How can a nanobody bind a surface that mixes acidic, small polar and oily side chains? Covering nonpolar groups is generally rewarding, but burying a charge or hydroxyl costs it its water, so shape and polarity must be matched together. The target posing this problem is a carrier domain-containing protein from Gammaproteobacteria, possibly just one domain of it.

Target sequence: MTQLNAILVANKIKEIISERLDLDIPISGINETAGLASEVGVDSIGFIELKFQCEEEFKIQIDEEEFVPEHFFSVHTLSSFIIEKSGALQQ

Starting nanobody (VHH): QVQLVETGGGLVQAGGSLRLSCAASGRTISSFDMAWFRQAPGTEREFVALISKRGRTLYADSVKGRFVISRDNDKNMAYLQMNSLKSEDTAIYYCGASDDILLGGVFRPESYQYWGQGTQVTVSS

All structures and binding effects described here are computed, and none has been measured. Residues are numbered sequentially along each chain, not by an antibody scheme. Substitutions are always in the binder, and each design is made from and compared with the running best. At first this is the starting nanobody, which has no reliably predicted pose.

Problem. What follows from combining p.Leu102Phe and p.Val106Leu in CDR3?

Solution. The pair is computed to be about neutral, and the start remains the running best. Both side chains grow while staying hydrophobic, but neither design docks convincingly, so there are no contacts to interpret.

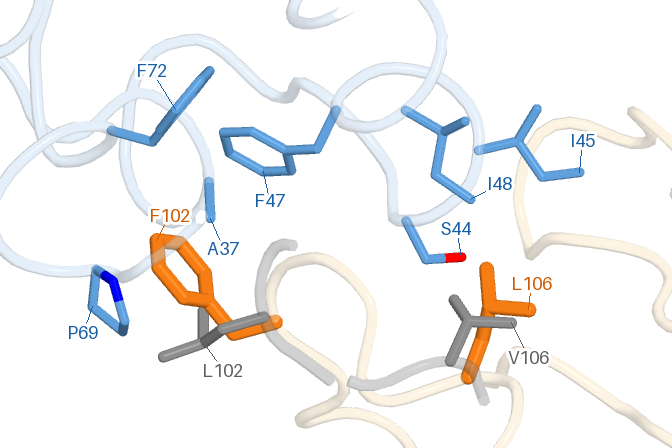
Substitutions p.Leu102Phe and p.Val106Leu are shown with target Ser44, Phe47 and Ile48, with old side chains gray, new ones orange and target residues blue. In every panel, a dashed line is a polar contact in that particular model; the discussion ignores those that don't recur across predictions.

Problem. How does a design with p.Thr57Arg in CDR2 and p.Gly104Asp in CDR3 fare?

Solution. It is roughly level by the score and is not kept. A pose does emerge, with binder Asp104 against target Ile48 and Phe67 and binder Arg57 grazing target Ile45. Both new charges meet nonpolar partners, which may be why these contacts bring no gain.

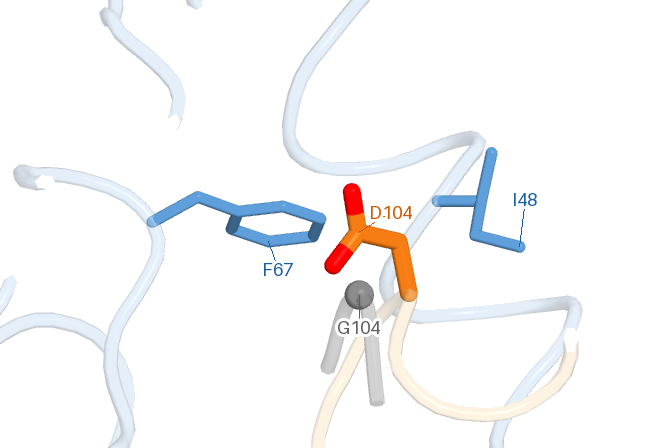
Substitution p.Gly104Asp is shown with target Ile48 and Phe67.

Problem. What does reversing a CDR2 charge with p.Arg56Glu do?

Solution. The design underperforms in silico and is dropped. An added carboxylate might be repelled by the target's acidic residues, but without a reliable pose, contacts cannot confirm this.

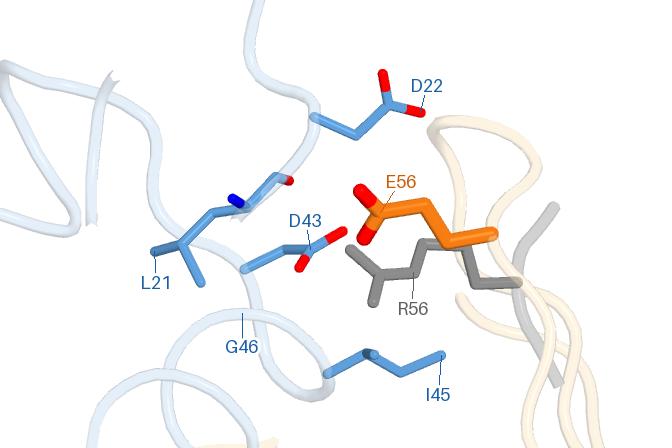
Substitution p.Arg56Glu appears with target Leu21, Asp22, Asp43 and Ile45.

Problem. What is the effect of p.Leu103Ile with p.Phe107Met, both in CDR3?

Solution. The pair is predicted to stabilize the complex, and this design becomes the running best. The binder now adopts a defined pose, with its Ile103 in a hydrophobic patch formed by target Phe47, Phe67, Val68, Pro69 and Phe72. A branched aliphatic group suits such surroundings. Binder Met107 makes no lasting target contact but could influence the loop's shape, so neither substitution can take sole credit.

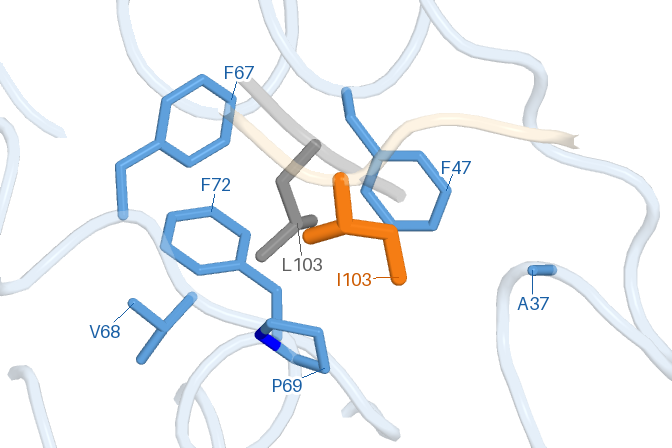
Substitution p.Leu103Ile is drawn among target Phe47, Phe67, Val68, Pro69 and Phe72.

Problem. What happens with p.Leu50Val in CDR2 and p.Val106Ser in CDR3?

Solution. The combination is computed to be unfavorable and is set aside. In the running best, binder Leu50 rests against target Ile45 and binder Val106 against target Ile48. The shorter Val50 only brushes its partner, and polar Ser106 skims target Ser44 and Ile48. Reduced hydrophobic cover at either position could explain the result.

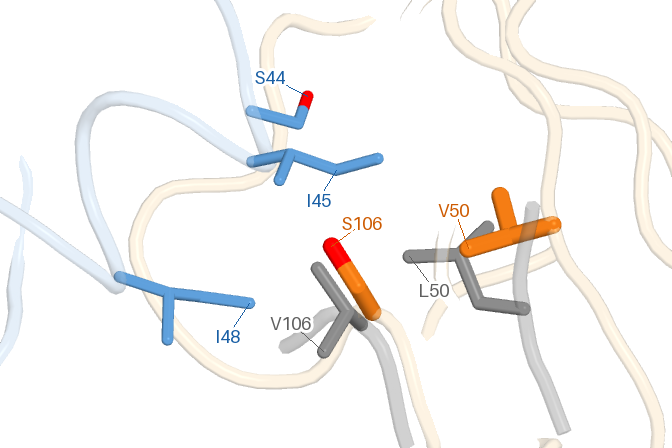
Substitutions p.Leu50Val and p.Val106Ser are shown with target Ser44, Ile45 and Ile48.

Problem. How do p.Asp33Gly in CDR1 and p.Ile103Phe in CDR3 compare with the running best?

Solution. This design is inferior by the score. Glycine removes the hydrogen bond from binder Asp33 to target Ser44. Binder Phe103 meets the same patch as isoleucine did, and binder Arg54 gains contact with target Leu23. Either the missing bond or the bulkier ring could be responsible, and neither substitution is kept.

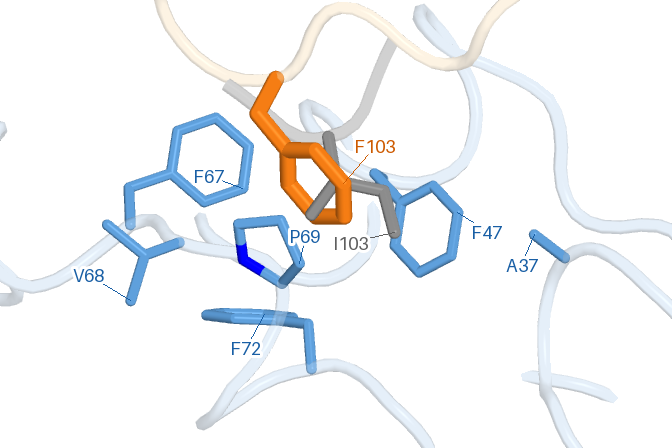
Substitution p.Ile103Phe appears with target Phe47, Phe67, Pro69 and Phe72.

Problem. What comes of pairing p.Leu50Ile in CDR2 with p.Leu102Asn in CDR3?

Solution. The pair is predicted to destabilize the complex and is discarded. Binder Ile50 still lies against target Ile45, but the backbone hydrogen bond from binder position 102 to target Ser44 disappears. Binder Ile101 leaves target Asp43 and Phe47 for Ser44, while binder Val106 gains target Ser44 and binder Leu58 gains target Ile48. Asparagine has the same backbone groups as leucine, so the pattern suggests a shifted loop.

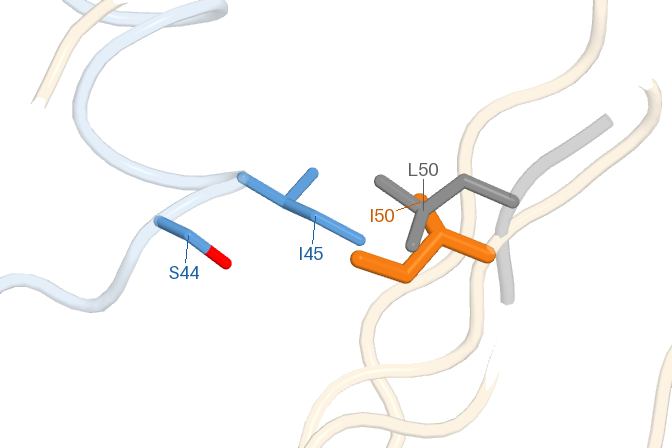
Substitution p.Leu50Ile is drawn with target Ser44 and Ile45.

Problem. What does p.Asp33Gly do on its own?

Solution. It makes little difference in silico, and the running best keeps Asp33. The hydrogen bond to target Ser44 is lost again, so it appears dispensable. By inference, p.Ile103Phe is the likelier liability in the earlier pair: touching the same residues need not mean fitting them equally well.

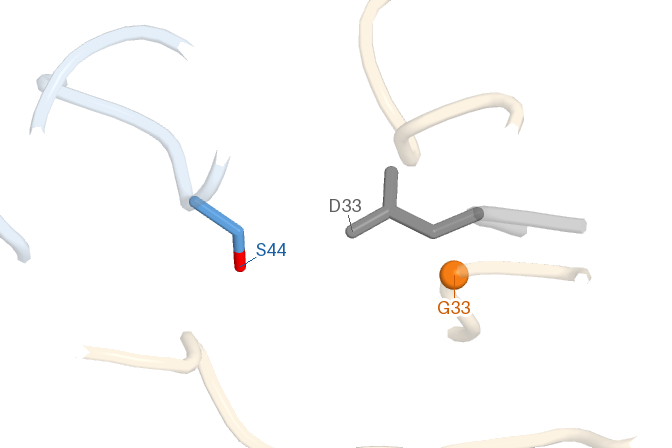
Substitution p.Asp33Gly is shown with target Ser44.

Problem. How does the binder respond to p.Asp33Asn in CDR1 with p.Arg54Val in CDR2?

Solution. The design underperforms by a wide margin in silico and is dropped. Binder Asp33 bonds to target Ser44 and binder Arg54 lies against target Asp43 in the running best, whereas the variant cannot be placed reliably. Since position 33 tolerates glycine, losing a long, positive side chain beside an acid is the more plausible cause, although asparagine may contribute.

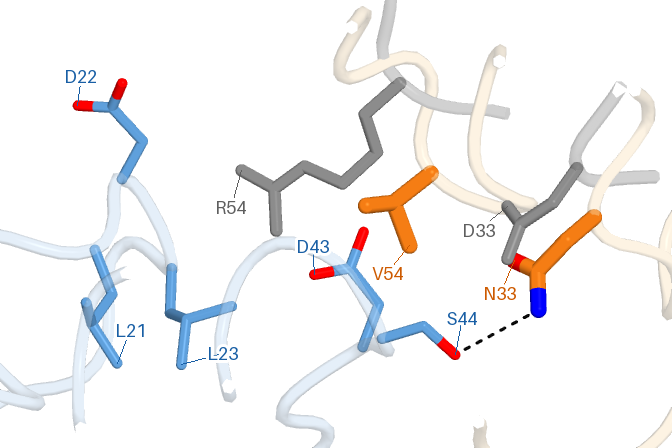
Substitutions p.Asp33Asn and p.Arg54Val appear with target Leu23, Asp43 and Ser44.

Problem. What results when p.Arg56Val in CDR2 accompanies p.Ile103Phe?

Solution. The pair is computed to be strongly unfavorable and is not retained. The pose becomes uncertain, and with it the contacts of binder Arg56 with target Ile45 and of binder position 103 with the hydrophobic patch. The decline exceeds that of the previous Phe103 design, suggesting, as p.Arg56Glu does, that this arginine matters.

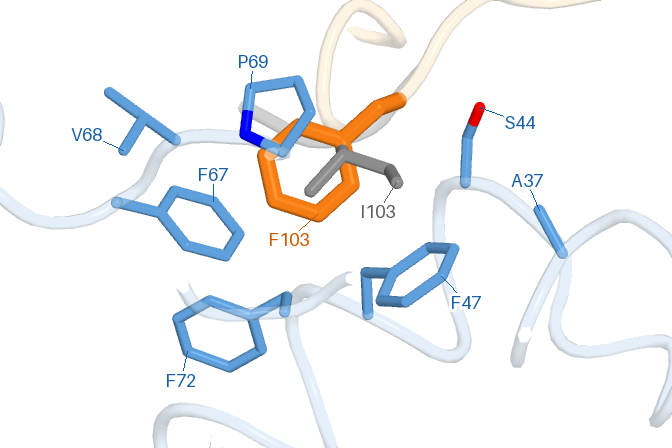
Substitution p.Ile103Phe is drawn with target Ser44, Phe47, Phe67 and Phe72.

Problem. Where do p.Leu58Ile in CDR2 and p.Leu102Tyr in CDR3 leave the design?

Solution. It is far inferior by the score, so the running best stands. Beforehand, binder Leu58 touches target Ile45 and the backbone of binder Leu102 bonds to target Ser44; afterward, no dependable pose remains. Altered branching or a large polar ring might disturb the fit, but the two effects cannot be separated.

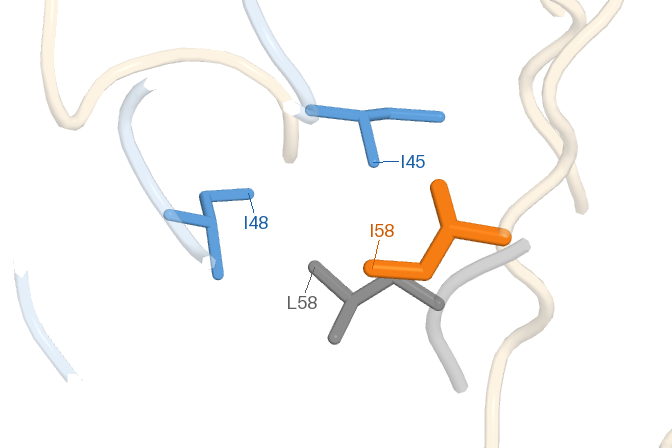
Substitution p.Leu58Ile is shown with target Ile45 and Ile48.

Problem. What is the effect of exchanging isomers in CDR3 through p.Ile101Leu?

Solution. The exchange is predicted to destabilize the complex greatly and is rejected. Binder Ile101 nestles against target Ala37, Asp43 and Phe47, while the leucine variant has no settled placement. Size and hydrophobicity hardly change, so shape is the likely cause: isoleucine branches at the beta carbon, next to the backbone, and leucine one carbon farther out.

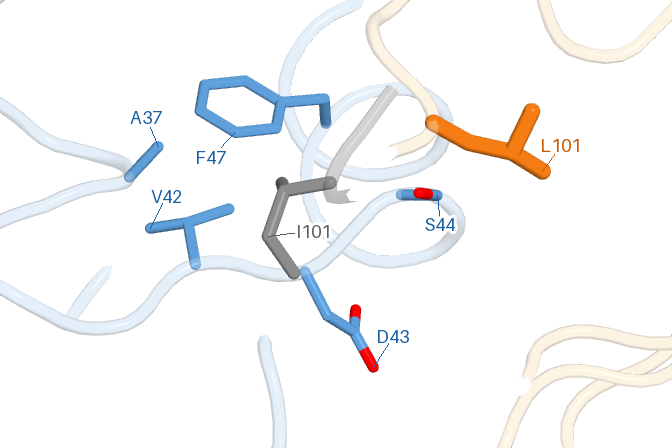
Substitution p.Ile101Leu is laid onto the earlier design's pose, with target Ala37, Asp43 and Phe47.

Problem. What does p.Lys53Asn in CDR2 bring?

Solution. The design far outperforms the running best in silico and replaces it. Binder Lys53 has no persistent target contact, and Asn53 only grazes target Asp43, but the neighbors change. Binder Arg54 gains a hydrogen bond to the backbone of target Leu23, and both it and binder Arg56 now lean on that leucine. Meanwhile, binder Leu50 loosens from target Ile45, and binder Leu102 loses its backbone bond to target Ser44. The benefit is probably indirect, perhaps through a better-seated CDR2.

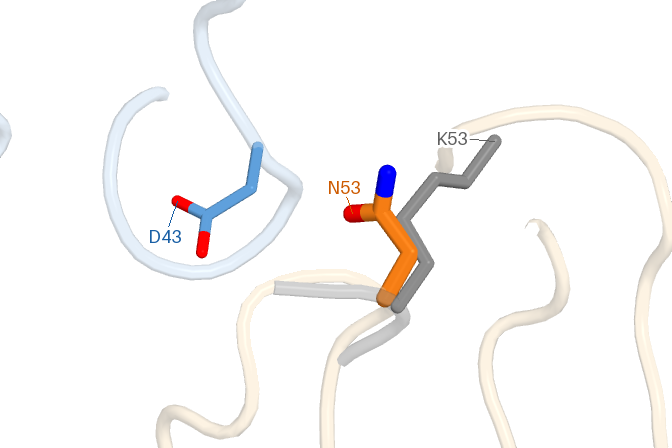
Substitution p.Lys53Asn appears with target Asp43, the old binder laid onto the new pose.

Problem. What happens when p.Leu50Asp introduces a charge into CDR2?

Solution. The result is about even by the score, and Leu50 stays. That binder residue now only brushes target Ser44 and Ile45, and aspartate likewise brushes target Ile45. Binder Arg54 trades bonds to the backbone of target Leu23 and Gly41 for one to that of target Asp22, and binder Arg56 leaves target Leu23. Binder Leu102 regains its bond to target Ser44, and binder Ile103 picks up target Val68. These shifts may cancel. The tolerance hints that p.Val106Ser and p.Leu102Asn drive the earlier declines, though in a different background.

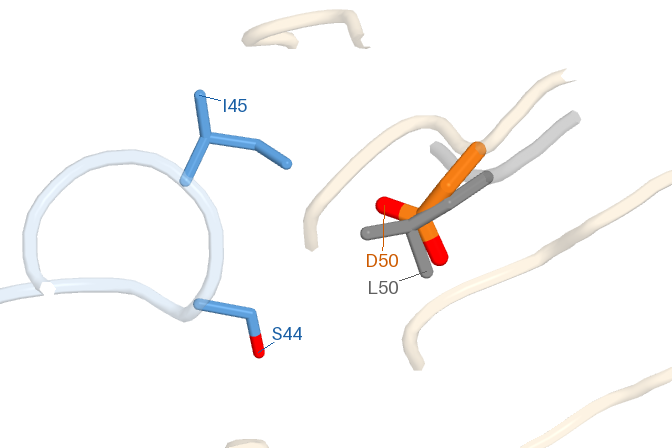
Substitution p.Leu50Asp is drawn with target Ser44 and Ile45.

Problem. How do p.Arg54Lys in CDR2 and p.Ile101Val in CDR3 perform together?

Solution. The design is superior by the score and becomes the running best. Binder Lys54 preserves the positive charge, the bond to the backbone of target Gly41 and the contact with target Asp43, giving up target Leu23 while settling against Gly41. Binder Val101 retains target Ala37, Asp43 and Phe47 but releases Ser44. Valine is beta-branched, which fits the shape argument from p.Ile101Leu, although the gain cannot be assigned to either substitution alone.

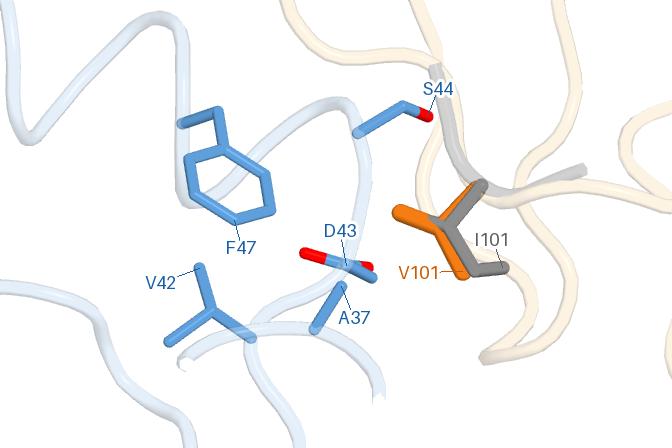
Substitution p.Ile101Val is shown with target Ala37, Asp43, Ser44 and Phe47.

Problem. What follows from p.Asp33His in CDR1 with p.Thr57Met in CDR2?

Solution. The pair is computed to be highly unfavorable and is left behind. Binder Asp33 bonds to target Ser44 and binder Thr57 lightly touches target Ile45, but the variant has no trustworthy pose. Because glycine at position 33 loses that bond harmlessly, added bulk at one or both positions is a more plausible explanation.

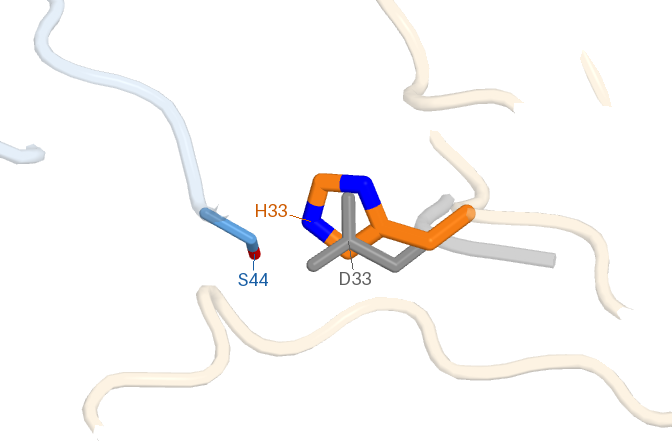
Substitution p.Asp33His appears with target Ser44.

Problem. How does p.Ile103Glu in CDR3 affect the complex?

Solution. It is predicted to destabilize the complex severely, so Ile103 stays. Glutamate keeps contact with target Phe47 and Pro69 and adds Ala37, but loses target Phe67 and Phe72. A carboxylate in this oily patch probably sheds water without finding a compensating polar partner.

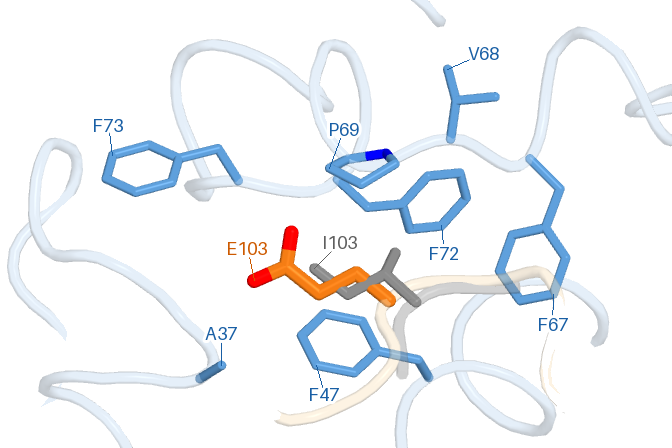
Substitution p.Ile103Glu is drawn with target Ala37, Phe47, Phe67, Pro69 and Phe72.

Problem. What does p.Gly104Asp do alone in the present CDR3?

Solution. The design underperforms heavily in silico and is not kept. Binder Gly104 just reaches target Phe67, whereas aspartate presses a charge against that ring. Repulsion from target Glu64 or lost backbone freedom may add to the cost. The same substitution is about neutral alongside p.Thr57Arg in the starting nanobody, perhaps because that design has no established fit to spoil.

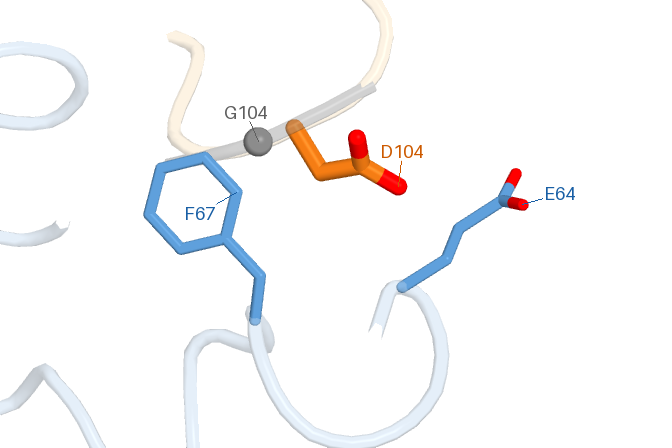
Substitution p.Gly104Asp is shown with target Glu64 and Phe67.

The overall best design carries p.Lys53Asn, p.Arg54Lys, p.Ile101Val, p.Leu103Ile and p.Phe107Met. It is far superior to the start by the score, and its interface is predicted with confidence.

Final sequence: QVQLVETGGGLVQAGGSLRLSCAASGRTISSFDMAWFRQAPGTEREFVALISNKGRTLYADSVKGRFVISRDNDKNMAYLQMNSLKSEDTAIYYCGASDDVLIGGVMRPESYQYWGQGTQVTVSS

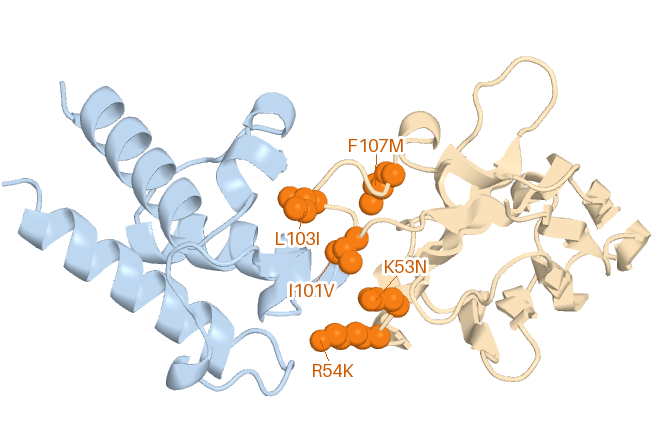
The whole final complex is shown with the target pale blue, the binder pale orange and side chains that differ from the start as orange spheres.

The predictions favor a binder that meets the area around target Asp43 with a polar, positive CDR2. Binder Ser52 hydrogen-bonds to that aspartate, and binder Lys54 lies against it while bonding to the backbone of target Gly41. Binder Arg56 forms a salt bridge with target Asp43, bonds to the backbone of target Leu21 and covers target Leu23 and Ile45. Long, basic side chains therefore suit binder positions 54 and 56, while position 53 does much better with asparagine than lysine despite little direct contact.

In CDR3, the predictions favor compact, beta-branched hydrophobic residues: binder Val101 against target Ala37, Asp43 and Phe47, binder Ile103 against target Phe47, Phe67, Pro69 and Phe72, and binder Val106 against target Ile48. Binder position 50 appears more forgiving, and the bond from binder Asp33 to target Ser44 seems optional.

The clearest things to avoid in this modelled interface are leucine at binder position 101 and acidic residues at 103 or 104, where isoleucine and glycine are best retained. Paired substitutions also argue, less directly, against phenylalanine at 103, serine at 106, asparagine or tyrosine at 102, and valine at 54 or 56.